Engineer: The target is a DUF2442 domain-containing protein from Chromatiaceae. Its site combines hydrophobic strand and helix surfaces with acidic and basic side chains.

Target sequence: MRIAEIIHLENHVLLVASEDGAMGLFDIKPYLTGEVFAALQDDDEFTAVHNGGSFIEWACSADLSADTIEAHLIPAPPEIVQQFARRRHHAARSTG

Starting minibinder, 93 residues: SMSLEEVLDMMLDVAMAEAENSGRKGSPAYKQYKKIFKEGMNELKEIIKSSDLSKEELEKVRNVLEALKYLVSKEEKKDIDKILKIVEEKLNQ

Structure prediction before any mutation:
């Protein structure tokens, strides 16, 4: 999987959009007990995430491969997918 | 007054904005999104109580509320669960 976009949501969940157009939810809570990821319990650290295409990385240096994310991705509810698409369409016109 | 679809659309939009701003919980924007979301929940409760919603409409409300639980804070998730209980009771009539 190649990652097109990452949006941090509430409760340590990420909305993940693939370059193929699929969208899913990724819950990082299972990883928070690990030493590398423990800092992400702090919301400021959790929200400091960026997309590397084949991986994601937080400012604290925790990272996850796109393959790991794909293996645990939950299909996003259609309502979220539709609303995200509307917001991306509006954002593109506003930045123009 | 807003229609059911307008309230549900507004709640989804505001909840996504709230989530996107969750890294800045002290900001006026974040606080305003939470306030608008609360107003949406109150309007939704009024529509559910005062309108004779079809099974299809109630099922749509349930689906949107379940989706919203991914976008909102733990406190707001609790409030959504209260509304879901009302919706489930009406679906079982």
């Amino acid at each position: 999987m190649r990652i097109a976009e990452i949006i941090h949501l509430e409760n340590h969940v990420l909305l993940v959009a693939s370059e193929d157009g699929a969208m899913g939810l990724f819950d990082i809570k299972p990883y928070l007990t690990g030493e590398v990821f423990a800092a992400l319990q702090d919301d400021d650290e959790f929200t400091a995430v960026h997309n590397g295409g084949s991986f994601i990385e937080w400012a604290c240096s925790a990272d996850l491969s796109a393959d790991t994310i794909e293996a645990h991705l939950i299909p996003a509810p259609p309502e979220i997918v539709q609303q995200f698409a509307r917001r991306r369409h509006h954002a593109a016109r506003s930045t123009g | 007054s807003m229609s059911l679809e307008e309230v549900l659309d507004m709640m989804l939009d505001v909840a996504m904005a709230e989530a996107e701003n969750s890294g800045r919980k002290g900001s006026p924007a974040y606080k305003q999104y939470k306030k608008i979301f609360k107003e949406g929940m109150n309007e939704l409760k009024e529509i559910i109580k005062s309108s004779d919603l079809s099974k299809e409409e109630l099922e749509k409300v349930r689906n949107v509320l379940e989706a919203l639980k991914y976008l909102v804070s733990k406190e707001e998730k609790k409030d959504i669960d209260k509304i879901l209980k009302i919706v489930e009771e009406k679906l079982n009539q």

Analyst: Every structure and outcome we discuss is a computed prediction, with no measurement behind it.

Engineer: Binder Tyr30, in helix 2, grazes target Glu10. Is predicted binding better or worse after Y30E?

Analyst: Neither, it is expected to be similar. Glu30 makes no lasting target contact, suggesting a peripheral position. The starting design remains the running best.

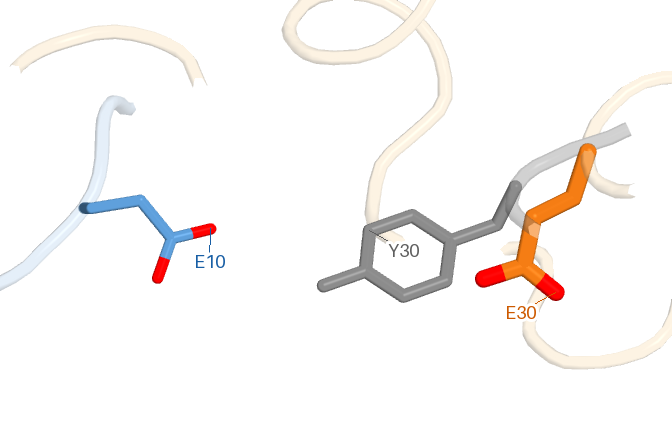
Y30E beside target Glu10, with the old side chain gray, the new one orange and the target's residues blue. Here and below, any dashes link polar atoms that lie close in one sampled model; a bond that most other predictions lack is treated as absent in the text.

Engineer: Binder Met16, in helix 1, rests against target Gln83, Phe84 and Arg87. True or false: M16F weakens predicted binding.

Analyst: False, it is predicted to strengthen it, and this mutant becomes the running best. Phe16 keeps those contacts and adds target Leu15 and Ile80. The ring probably fills this hydrophobic patch more fully.

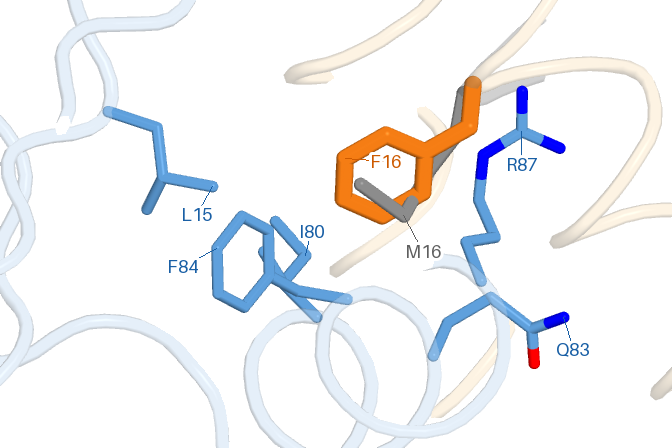
M16F with target Leu15, Ile80, Gln83, Phe84 and Arg87.

Engineer: Lys25, in a binder loop, forms a salt bridge with target Asp43. Does K25Q hurt modelled binding?

Analyst: Yes, modelled binding suffers, so lysine stays. Gln25 finds no stable partner, and losing the charge pair is the likely cost.

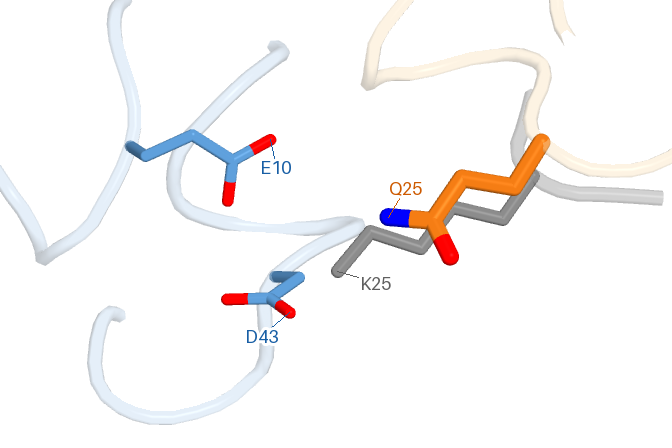
K25Q with target Glu10 and Asp43.

Engineer: Binder Val64, in helix 3, just brushes target Glu79. Should we expect better or worse binding after V64R?

Analyst: Far worse, by prediction, so valine stays. Arg64 lies against Glu79 without forming a salt bridge, while binder Asp9 loses its bridge to target Arg86. The long side chain may shift the interface, though the contacts don't fully explain so large a drop.

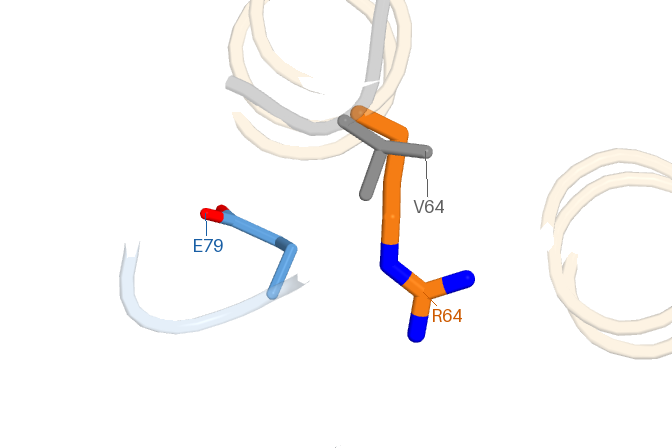
V64R with target Glu79.

Engineer: Take the same Val64, lightly touching target Glu79. True or false: V64N weakens predicted binding.

Analyst: False; predicted binding barely shifts, and the running best stands. Asn64 also only skims Glu79, so a side chain near valine's size seems tolerated.

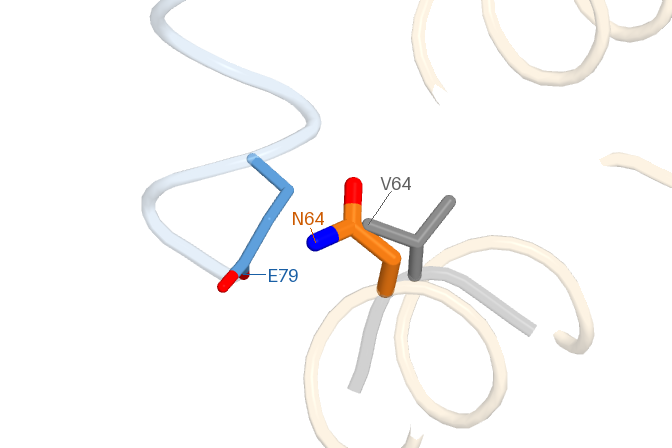
V64N with target Glu79.

Engineer: Binder Leu71, in helix 3, sits against target Leu9 and Ile80. Does L71F hurt computed binding?

Analyst: No, it is predicted to help, and it joins M16F in the running best. Phe71 keeps both partners. Binder Phe16 now reaches target Ile7, and binder Tyr70 gains a backbone-to-backbone hydrogen bond with target Glu10, although binder Ala19 leaves Leu9. The larger ring may seat the binder better against the strands.

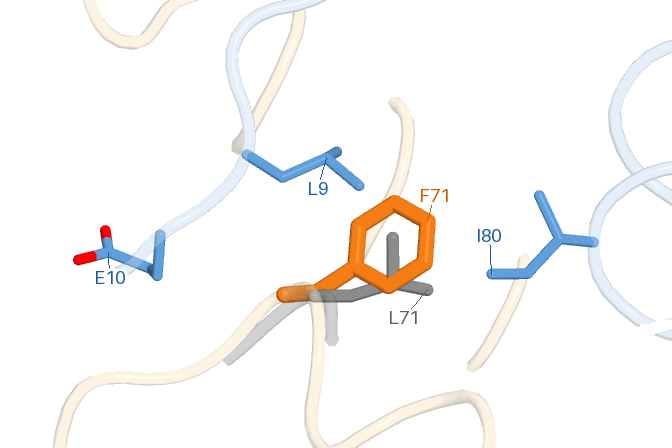
L71F with target Leu9, Glu10 and Ile80.

Engineer: Binder Ala17, in helix 1, hardly reaches target Arg87. Is the prediction better or worse after A17D?

Analyst: Predicted binding is better, so this mutation is carried forward too. Asp17 forms a salt bridge with Arg87, plausibly reinforcing binder Asp13 and Glu20 around that positive charge. Binder Glu20 and Asn63 also settle against target Ile7 and Glu79, respectively, though binder Glu18 approaches the like-charged target Glu10.

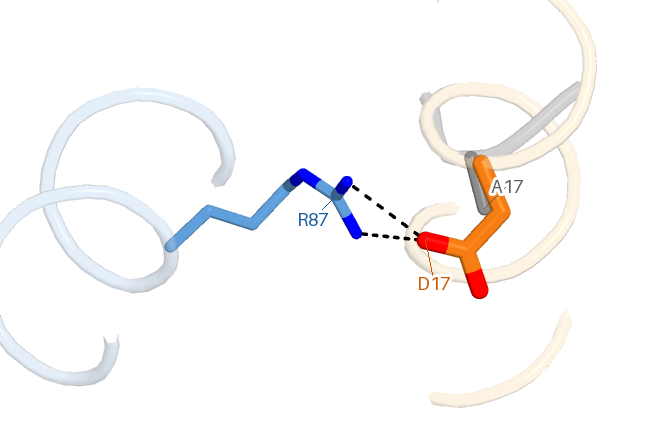
A17D with target Arg87.

Engineer: Arg24, in a binder loop, has only a glancing contact with target Asp44. True or false: R24K weakens modelled binding.

Analyst: True, it is modelled as weaker, so arginine stays. Lys24 has no persistent target contact. Binder Ala19 and Ser22 gain hydrogen bonds to target His8, but binder Glu20 loses target Ile7 and a salt bridge with target Arg88. With charge unchanged, the effect may be indirect.

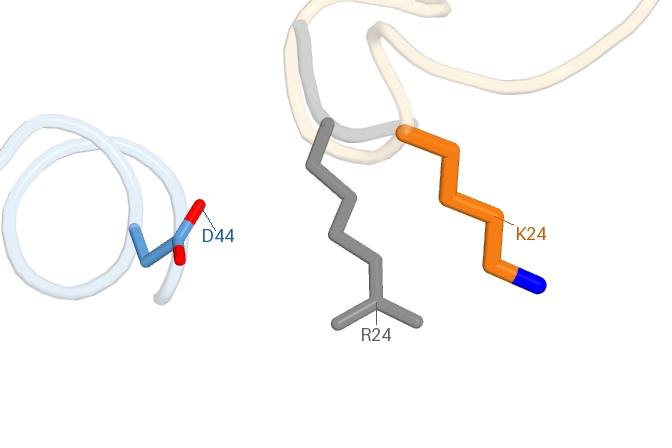
R24K with target Asp44.

Engineer: Binder Phe71 covers target Leu9 and Ile80. Does F71E hurt predicted binding?

Analyst: Yes, the predicted loss is large, and phenylalanine stays. Glu71 trades that packing for a hydrogen bond to target Gln83. Binder Asp9 loses its own bond to Gln83, and binder Phe16 loses target Leu15 and Ile80. A charge here probably disrupts the hydrophobic centre.

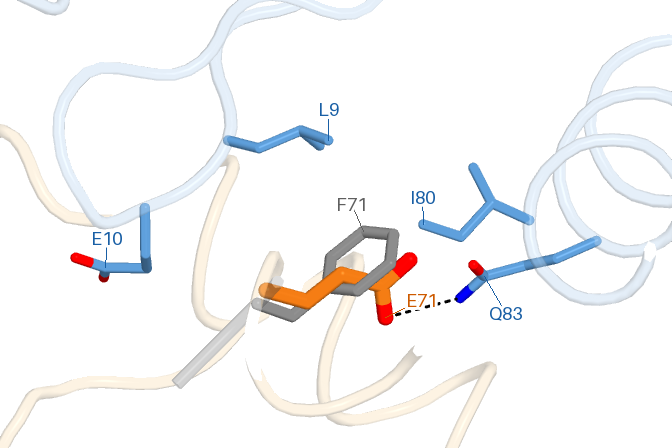
F71E with target Leu9, Glu10, Ile80 and Gln83.

Engineer: Binder Phe16 touches target Ile7, Leu15, Ile80, Gln83, Phe84 and Arg87. Is computed binding better or worse after F16W?

Analyst: Worse, according to the prediction, so Phe16 stays. Trp16 touches the same residues, but binder Glu20 loses target Ile7 and Arg88, and binder Lys25 loses a salt bridge with target Glu10. The bulkier ring may displace the surrounding contacts.

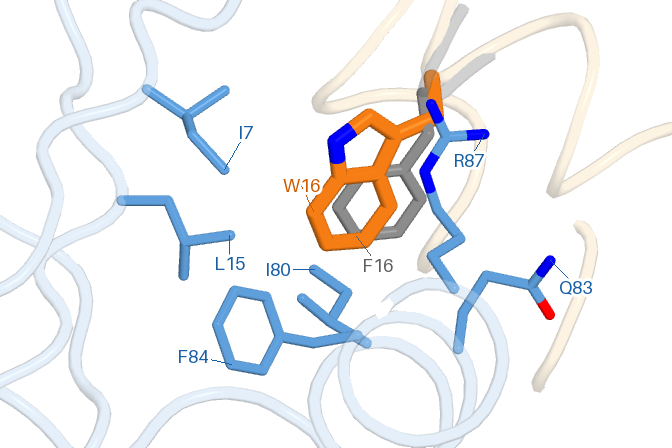
F16W with target Ile7, Leu15, Ile80, Gln83, Phe84 and Arg87.

Engineer: Val72, in a binder loop, skims target Glu10. True or false: V72I weakens predicted binding.

Analyst: False; predicted binding hardly moves, and valine stays. Ile72 only brushes target Glu10 and Asn11, probably too lightly for an extra carbon to matter.

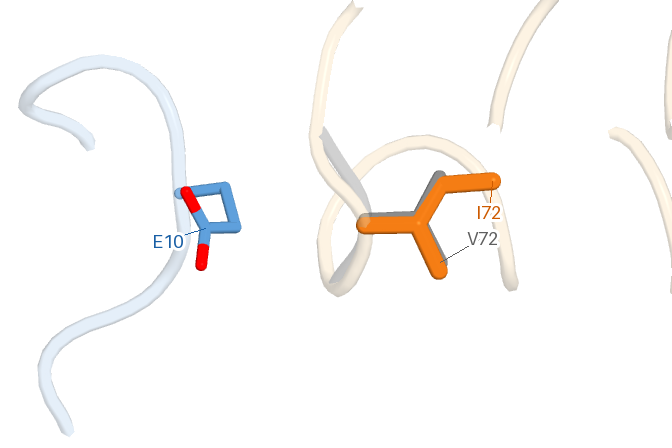
V72I with target Glu10.

Engineer: Binder Asn63, in helix 3, leans on target Glu79. Does N63E hurt modelled binding?

Analyst: Yes, modelled binding is far worse, so the mutation is dropped. Glu63 puts a negative charge beside Glu79, making repulsion the likely cause. Binder Glu20 also loses target Ile7 and Arg88.

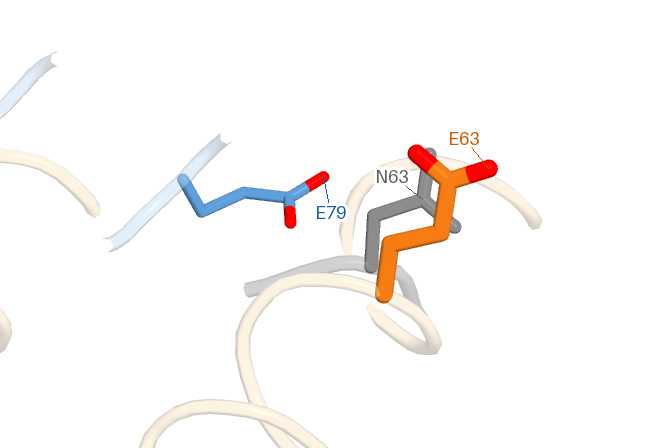
N63E with target Glu79.

Engineer: With Asn63 still against target Glu79, should we expect better or worse binding after N63H?

Analyst: Neither, it is predicted to be similar, and asparagine stays. His63 scarcely meets Glu79, suggesting that close packing here matters less than avoiding a negative charge.

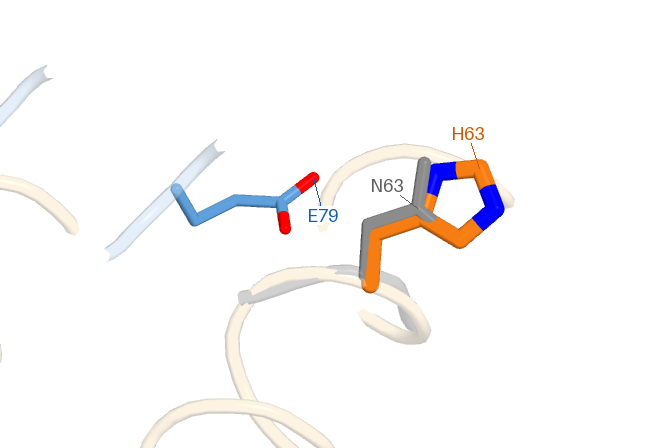
N63H with target Glu79.

Engineer: Binder Ala67, in helix 3, nestles against target Pro77 and Ile80. True or false: A67G weakens computed binding.

Analyst: True, computed binding weakens, so alanine stays. Gly67 makes only faint contact with either. Removing the methyl group probably leaves a gap, and glycine may also loosen the helix.

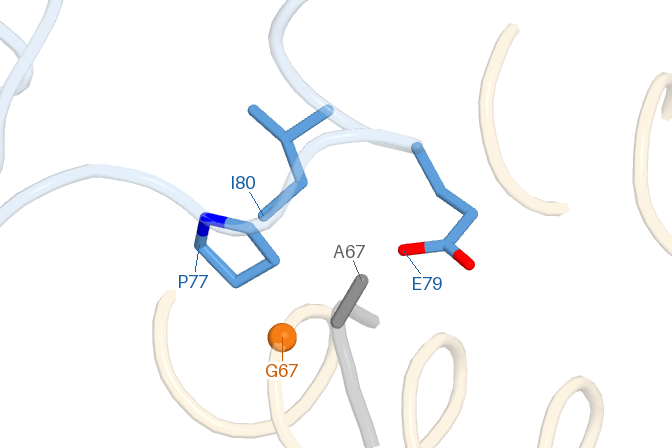
A67G with target Pro77, Glu79 and Ile80.

Engineer: Binder Lys77, in helix 4, grazes target Asn11. Does K77L hurt predicted binding?

Analyst: No, predicted binding is essentially unchanged, and the running best stands. Leu77 has no lasting target contact, so the lysine's light touch probably contributes little.

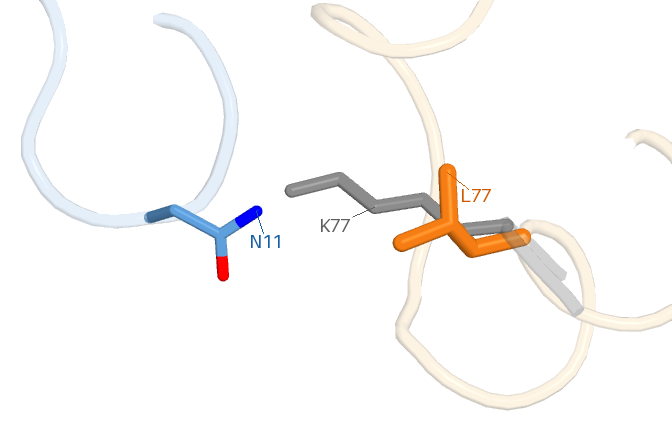
K77L with target Asn11.

Engineer: Binder Asp13, in helix 1, holds target Arg87 through a salt bridge and a backbone hydrogen bond. Is modelled binding better or worse after D13S?

Analyst: Worse, as modelled, so aspartate stays. Ser13 keeps the backbone bond but loses the salt bridge, which suggests the charge matters. Binder Asp9 and Glu20 also let go of target Gln83 and Ile7, respectively.

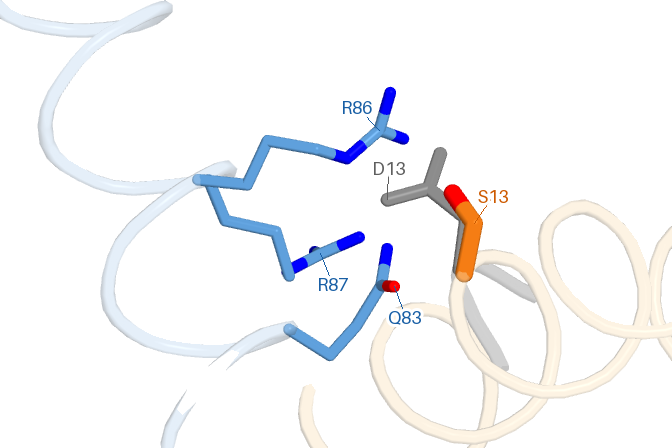
D13S with target Gln83, Arg86 and Arg87.

Engineer: Which design comes out best overall?

Analyst: M16F+A17D+L71F, which is predicted to bind far better than the start and has a confidently modelled interface.

Final sequence: SMSLEEVLDMMLDVAFDEAENSGRKGSPAYKQYKKIFKEGMNELKEIIKSSDLSKEELEKVRNVLEALKYFVSKEEKKDIDKILKIVEEKLNQ

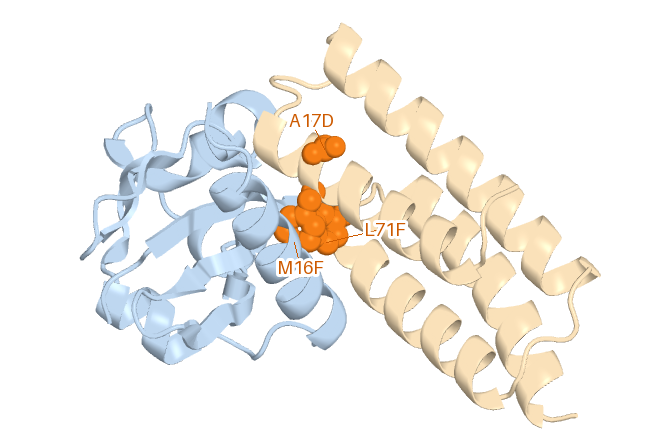
The final complex, with the target pale blue, the binder pale orange and the side chains changed by M16F+A17D+L71F as orange spheres.

Engineer: What does this target want from a binder?

Analyst: The predictions favor a hydrophobic centre supplied by binder helices 1 and 3. Phenylalanine suits position 16, against target Ile7, Leu15, Ile80 and Phe84, and position 71, against target Leu9 and Ile80. Binder Ala67 fits its methyl group against target Pro77 and Ile80. Binder Tyr70 rests on target Leu25 and Pro77, though no mutant tests it.

Around that centre, they favor complementary charges: binder Asp13 and Asp17 for target Arg87, and binder Lys25 for target Glu10 and Asp43. Binder Asp9 and Glu20, also untested, bridge to the target's run of arginines. Arginine is preferred to lysine at binder position 24, for reasons that remain unclear.

The predictions argue most strongly against glutamate at binder positions 63 and 71 and arginine at 64. They also disfavor tryptophan at 16, glycine at 67, and removing the charge at 13 or 25. The mutations at peripheral positions 30, 72 and 77 make little predicted difference.